We start with a 93-residue minibinder that rests mainly its third and fourth helices against a helix and a neighbouring loop of its target, a recombinase zinc beta ribbon domain-containing protein from Bacillota.

The target sequence: MSPVQCFGCGLVAQDEIGGKRCLALKRIVGNNDRNQYWSCYYYLPVIVEDKPLTAFEHLLLKQAEIDRKK

The starting design: SSRREARRALRRLIRVARERLRGGANRRAIRRVERAISRLERRLRNDKRAVRRIIIKLLRALQSPEFRGVNRADVIAVMKALLNLRLAVRASQ

Every structure and binding effect here is predicted by computer, not measured.

Binder helix 4 lays Ile76, Met79, Leu83 and Leu87 along a hydrophobic strip formed by target Phe56, Leu60, Leu61 and Ala64. Around it, binder Arg52 and Arg86 pair with target Glu49, binder Arg60 and Gln63 meet target Glu57, and binder Glu5 and Asn84 reach target Arg68. Each new design is built on and compared with the best so far, which we call the reference.

We begin with p.Ile54Arg in helix 3, where the isoleucine has no steady contact with the target. At a quick pass, the substitution seems to help predicted binding, so it is carried forward. The arginine finds no steady partner either, and binder Arg52 loses its salt bridge to target Glu49. The contacts do not explain this gain.

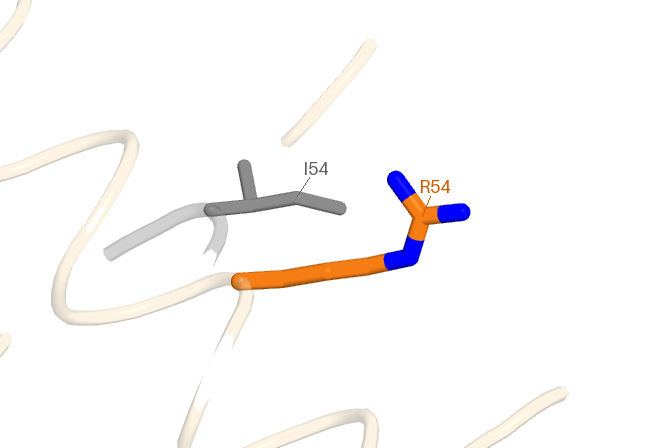
The p.Ile54Arg site, with the old side chain gray and the new one orange; target residues, blue in close-ups, are too distant to appear here. The close-ups each come from a single predicted structure, whose polar contacts are dashed; the description keeps to bonds found in a majority of the models.

Next, p.Glu5Gln removes the helix 1 charge that pairs with target Arg68. This variant is predicted to bind much like the reference, which stays. Glutamine hydrogen-bonds to the same arginine, suggesting that the charge itself is dispensable.

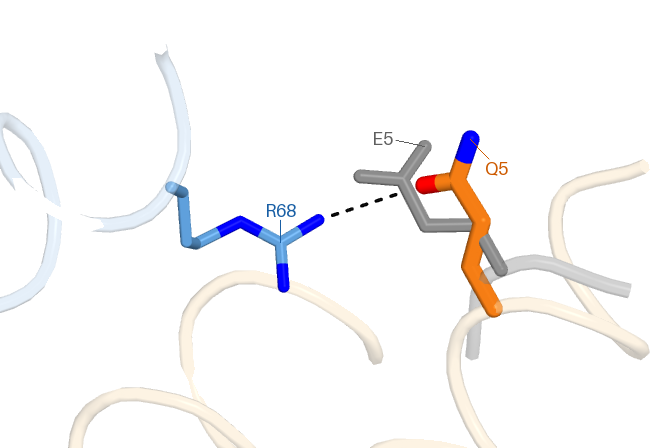
The p.Glu5Gln substitution beside target Arg68.

With p.Ser64Thr we change a binder loop residue that has no lasting target contact. As far as predicted binding goes, this is beneficial, and it joins the reference. Threonine also stays off the target, but binder Arg60 gains a hydrogen bond to the backbone of target Glu49. Perhaps the branched side chain acts indirectly by shaping the loop.

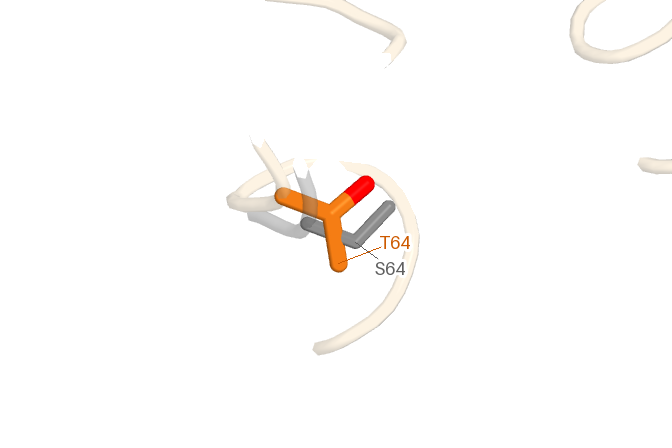
The p.Ser64Thr site, with no target residue near enough to draw.

Now take p.Glu5Phe with p.Leu83Tyr. The glutamate pairs with target Arg68, and the leucine sits against target Leu60 and Leu61. On this prediction, the pair would make binding far weaker. No reliable pose emerges. Burying a hydroxyl among leucines could be costly, but we cannot separate the two substitutions.

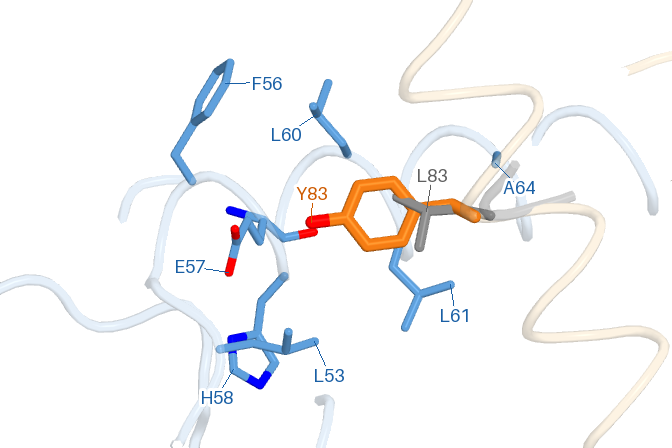
The p.Leu83Tyr substitution among target residues including Leu53, Glu57, Leu60 and Leu61.

In helix 3, p.Gln63Lys replaces the binder glutamine that hydrogen-bonds to target Glu57. Under this substitution, computed affinity moves sharply downward, and the binder cannot be placed with confidence. Lysine near glutamate sounds attractive, but the site may depend on glutamine's particular shape and hydrogen-bonding geometry.

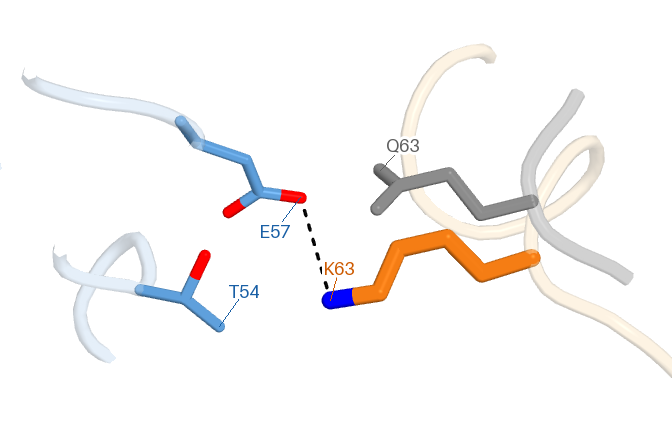
The p.Gln63Lys substitution with target Thr54 and Glu57.

It is p.Gln63Asn that we evaluate next, shortening that same partner of target Glu57, and the result is a far looser predicted binder. Asparagine holds no steady contact, although binder Arg60 gains bonds to target Glu57 and the Pro52 backbone. Taken with the lysine result, this suggests that both the amide and its reach matter.

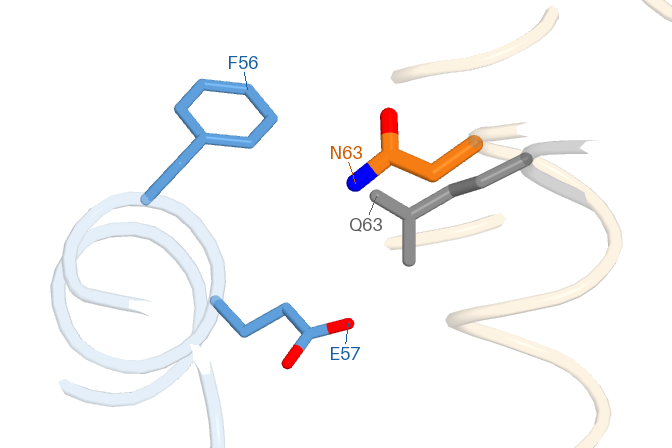
The p.Gln63Asn substitution with target Phe56 and Glu57.

In helix 4, p.Lys80Tyr comes with p.Leu83Ile. The lysine leans on target Leu60 and hydrogen-bonds to the target's own Gln63, while the leucine touches target Leu60 and Leu61. At first look, the pair seems to hurt predicted binding. Ile83 keeps both leucine contacts, and Tyr80 lies against target Gln63 and Ala64, hydrogen-bonding to Asp67. However, binder Leu59, Arg60 and Asn84 each give up an interaction, so the wider fit may be disturbed.

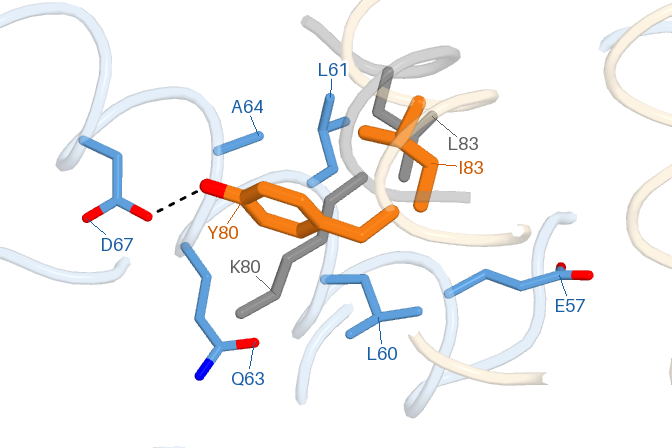
The p.Lys80Tyr and p.Leu83Ile substitutions facing target Leu60, Leu61, Gln63, Ala64 and Asp67.

Consider p.Arg53Glu, a charge reversal at a helix 3 residue that only grazes target Glu49. This variant is modelled as a weaker binder than the reference. The glutamate is just as marginal a contact, so the likely cause is repulsion from the target's acidic Glu49 and Asp50.

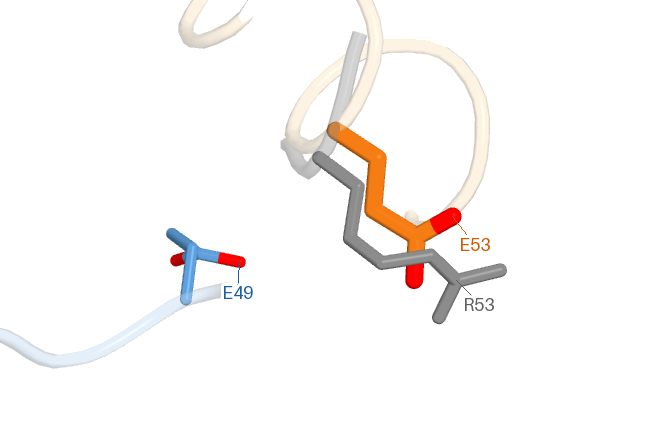
The p.Arg53Glu substitution near target Glu49.

The next design combines p.Glu5Tyr and p.Arg60Tyr. Binder Glu5 pairs with target Arg68, while Arg60 rests on target Lys51 and hydrogen-bonds to the backbone there and at Glu49. For predicted binding, the combination is strongly detrimental. There is no trustworthy pose to inspect. Losing arginine's hold on the loop is plausible, though either tyrosine could be responsible.

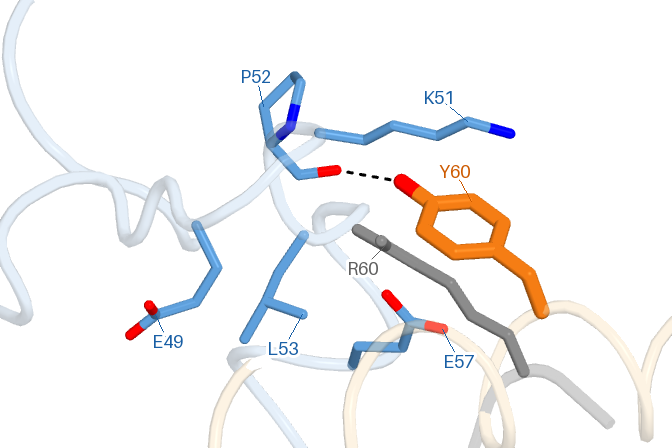
The p.Arg60Tyr substitution with target Glu49, Lys51, Pro52, Leu53 and Glu57.

Then p.Arg60Asn changes that loop-binding arginine again, while p.Met79Ile replaces a methionine lying on target Leu60. On this prediction, binding would become much weaker. Again the pose is uncertain. Asparagine may be too short for the loop, or branched isoleucine may fit poorly in helix 4.

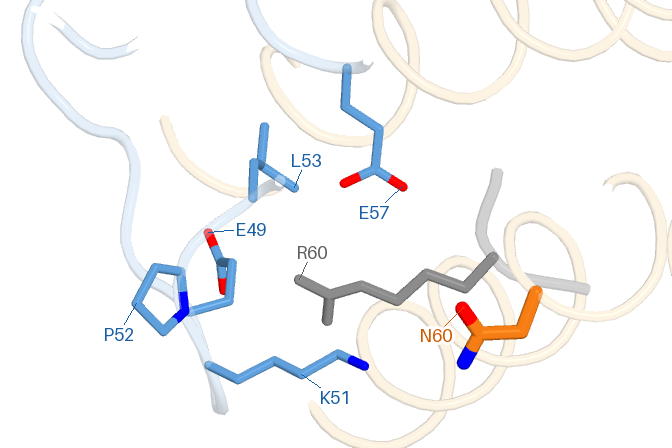
The p.Arg60Asn substitution with target Glu49, Lys51, Pro52, Leu53 and Glu57.

Now p.Leu83Phe accompanies p.Arg86Tyr in helix 4. The leucine touches target Leu60 and Leu61, and the arginine forms a salt bridge with target Glu49. Under this pair, predicted affinity moves upward, and both are kept. Phe83 retains the leucine contacts and extends to target Leu53 and Glu57. Tyr86 hydrogen-bonds to target Glu49 while lying against it and Leu61.

The neighbours adjust too. Binder Arg52 regains target Glu49, Arg60 trades its earlier backbone bonds for target Pro52 and a salt bridge to Glu57, and binder Leu59 leaves Glu57. The rings probably cover the hydrophobic surface more fully, but they share the credit.

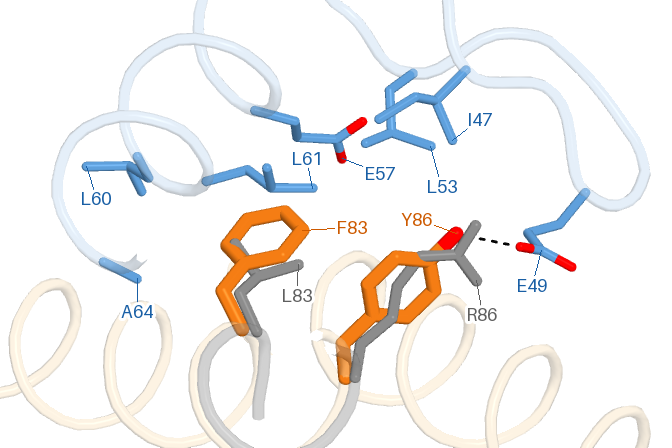
The p.Leu83Phe and p.Arg86Tyr substitutions among target residues including Glu49, Leu53, Glu57, Leu60 and Leu61.

Back in the binder loop, p.Glu66Ala trims a side chain with no steady target partner. The resulting design is expected to bind about as tightly as the reference, and is not kept. Alanine stays clear of the target too, consistent with a position outside the interface.

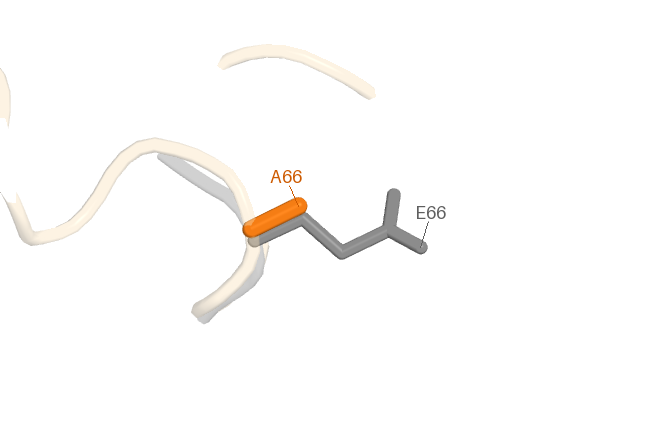
The p.Glu66Ala site, with no target residue within drawing distance.

What about p.Tyr86Ser, which removes the ring touching target Glu49 and Leu61? A quick reading of the prediction says it hurts binding badly, leaving no dependable pose. Serine keeps a hydroxyl, but presumably lacks the reach and surface to span those two residues.

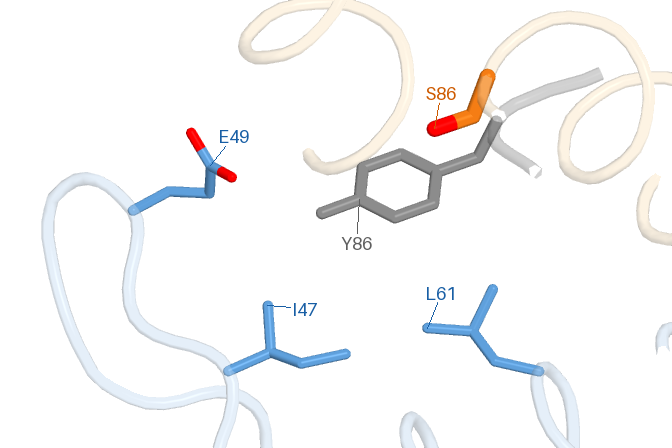
The p.Tyr86Ser substitution with target Ile47, Glu49 and Leu61.

We turn to p.Met79Tyr with p.Lys80Gln. Both old residues rest on target Leu60, and the lysine also contacts and hydrogen-bonds to target Gln63. This variant is a weaker predicted binder than the reference. Tyr79 still meets Leu60, but Gln80 merely brushes target Ala64 and Asp67, and binder Ile76 leaves target Phe56. New contacts from binder Arg53 and Leu59 apparently do not make up for a looser helix 4.

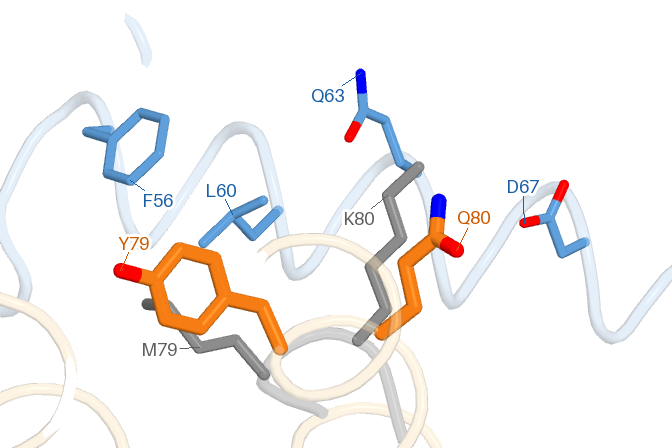
The p.Met79Tyr and p.Lys80Gln substitutions with target Phe56, Leu60, Gln63 and Asp67.

Next come p.Leu59Val and p.Leu87Ile. Binder Leu59, in helix 3, currently has no steady contact, while Leu87 nestles against target Leu61, Ala64, Glu65 and Arg68. As far as modelled binding goes, the pair is beneficial and enters the reference. Ile87 keeps the same partners, Val59 touches target Glu57, and binder Lys80 exchanges its hydrogen bond to target Gln63 for a salt bridge with Asp67. The new branching may seat the helices better, though neither substitution is tested alone.

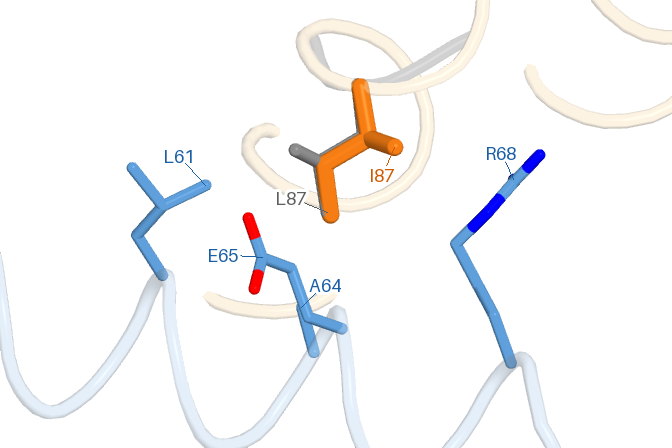
The p.Leu87Ile substitution with target Leu61, Ala64, Glu65 and Arg68.

With p.Phe83Asp, a small acid replaces the ring contacting target Leu53, Glu57, Leu60 and Leu61. On this prediction, it would make binding weaker. Aspartate holds on only to Leu61, adding a hydrogen bond to its backbone, while binder Val59 loses its contact and Lys80 its salt bridge. That bond probably cannot repay lost packing and a charge among leucines.

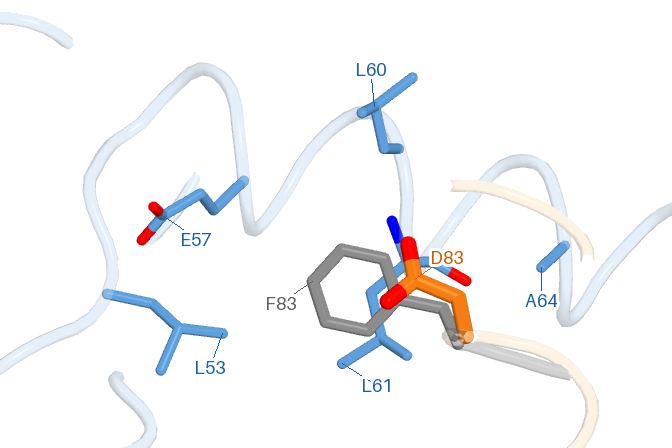
The p.Phe83Asp substitution with target Leu53, Glu57, Leu60, Leu61 and Ala64.

Now take p.Arg53Tyr with p.Arg60Lys. In this reference, binder Arg53 pairs with target Asp50. Arg60 pairs with target Glu57, hydrogen-bonds to the Pro52 backbone and lies against the like-charged Lys51. Under these substitutions, computed affinity hardly moves, and the reference stands. Tyr53 rests on Asp50, and Lys60 keeps the Glu57 salt bridge. Less repulsion from Lys51 may offset the lost bonds.

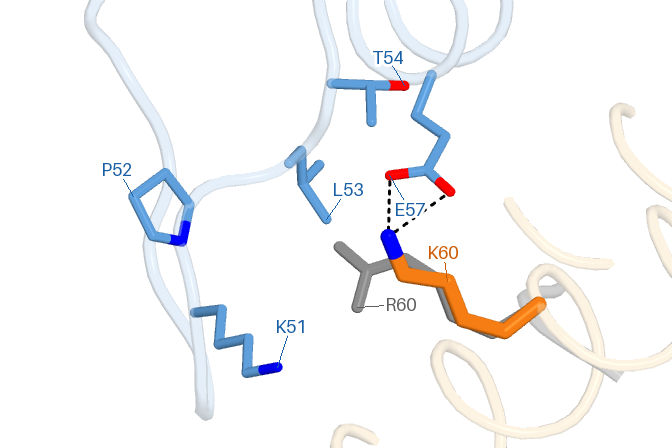
The p.Arg60Lys substitution with target Lys51, Pro52, Leu53, Thr54 and Glu57.

Here it is p.Val59Tyr with p.Arg60Lys under evaluation, replacing the valine on target Glu57 and the arginine spanning Glu57 and the loop. The result is predicted to be a far looser binder, with no credible pose. Since Lys60 is tolerated alongside Tyr53, suspicion falls on crowding by Tyr59, although that is not isolated.

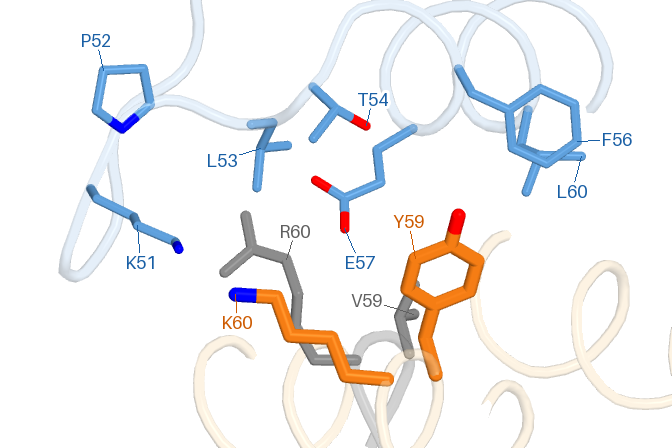
The p.Val59Tyr and p.Arg60Lys substitutions near target residues including Lys51, Pro52, Phe56, Glu57 and Leu60.

The best design overall therefore carries p.Ile54Arg, p.Leu59Val, p.Ser64Thr, p.Leu83Phe, p.Arg86Tyr and p.Leu87Ile. It is predicted to bind far better than the start, with a confidently modelled interface.

Its sequence: SSRREARRALRRLIRVARERLRGGANRRAIRRVERAISRLERRLRNDKRAVRRRIIKLVRALQTPEFRGVNRADVIAVMKALFNLYIAVRASQ

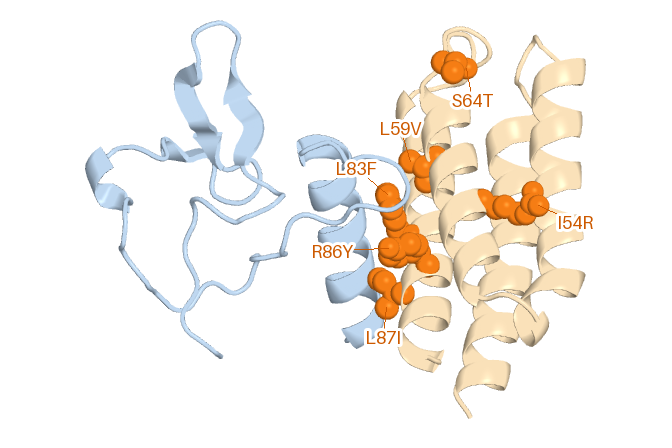
The whole final complex, with the target pale blue, the binder pale orange and side chains that differ from the start as orange spheres.

So what does this target want? The predictions favor hydrophobic cover over target Leu53, Leu60, Leu61 and Ala64, supplied by binder Ile56, Met79, Phe83 and Ile87. Beside these, they favor Tyr86, whose ring and hydroxyl link target Leu61 to Glu49, and a compact Val59 against Glu57. Around the edge, they favor glutamine at binder position 63 and a long positive side chain at 60, both facing target Glu57. Binder Arg52, Arg53 and Lys80 answer target Glu49, Asp50 and Asp67, while binder Asn84 hydrogen-bonds to target Arg68. Binder Arg54 and Thr64 are favored too, without steady contacts of their own.

The predictions argue against acids at binder positions 53 and 83, lysine or asparagine at 63, and shrinking 86 to serine. Less certainly, because the evidence comes from paired substitutions, they discourage a bulky ring at 59 and giving up the positive charge at 60 or 80.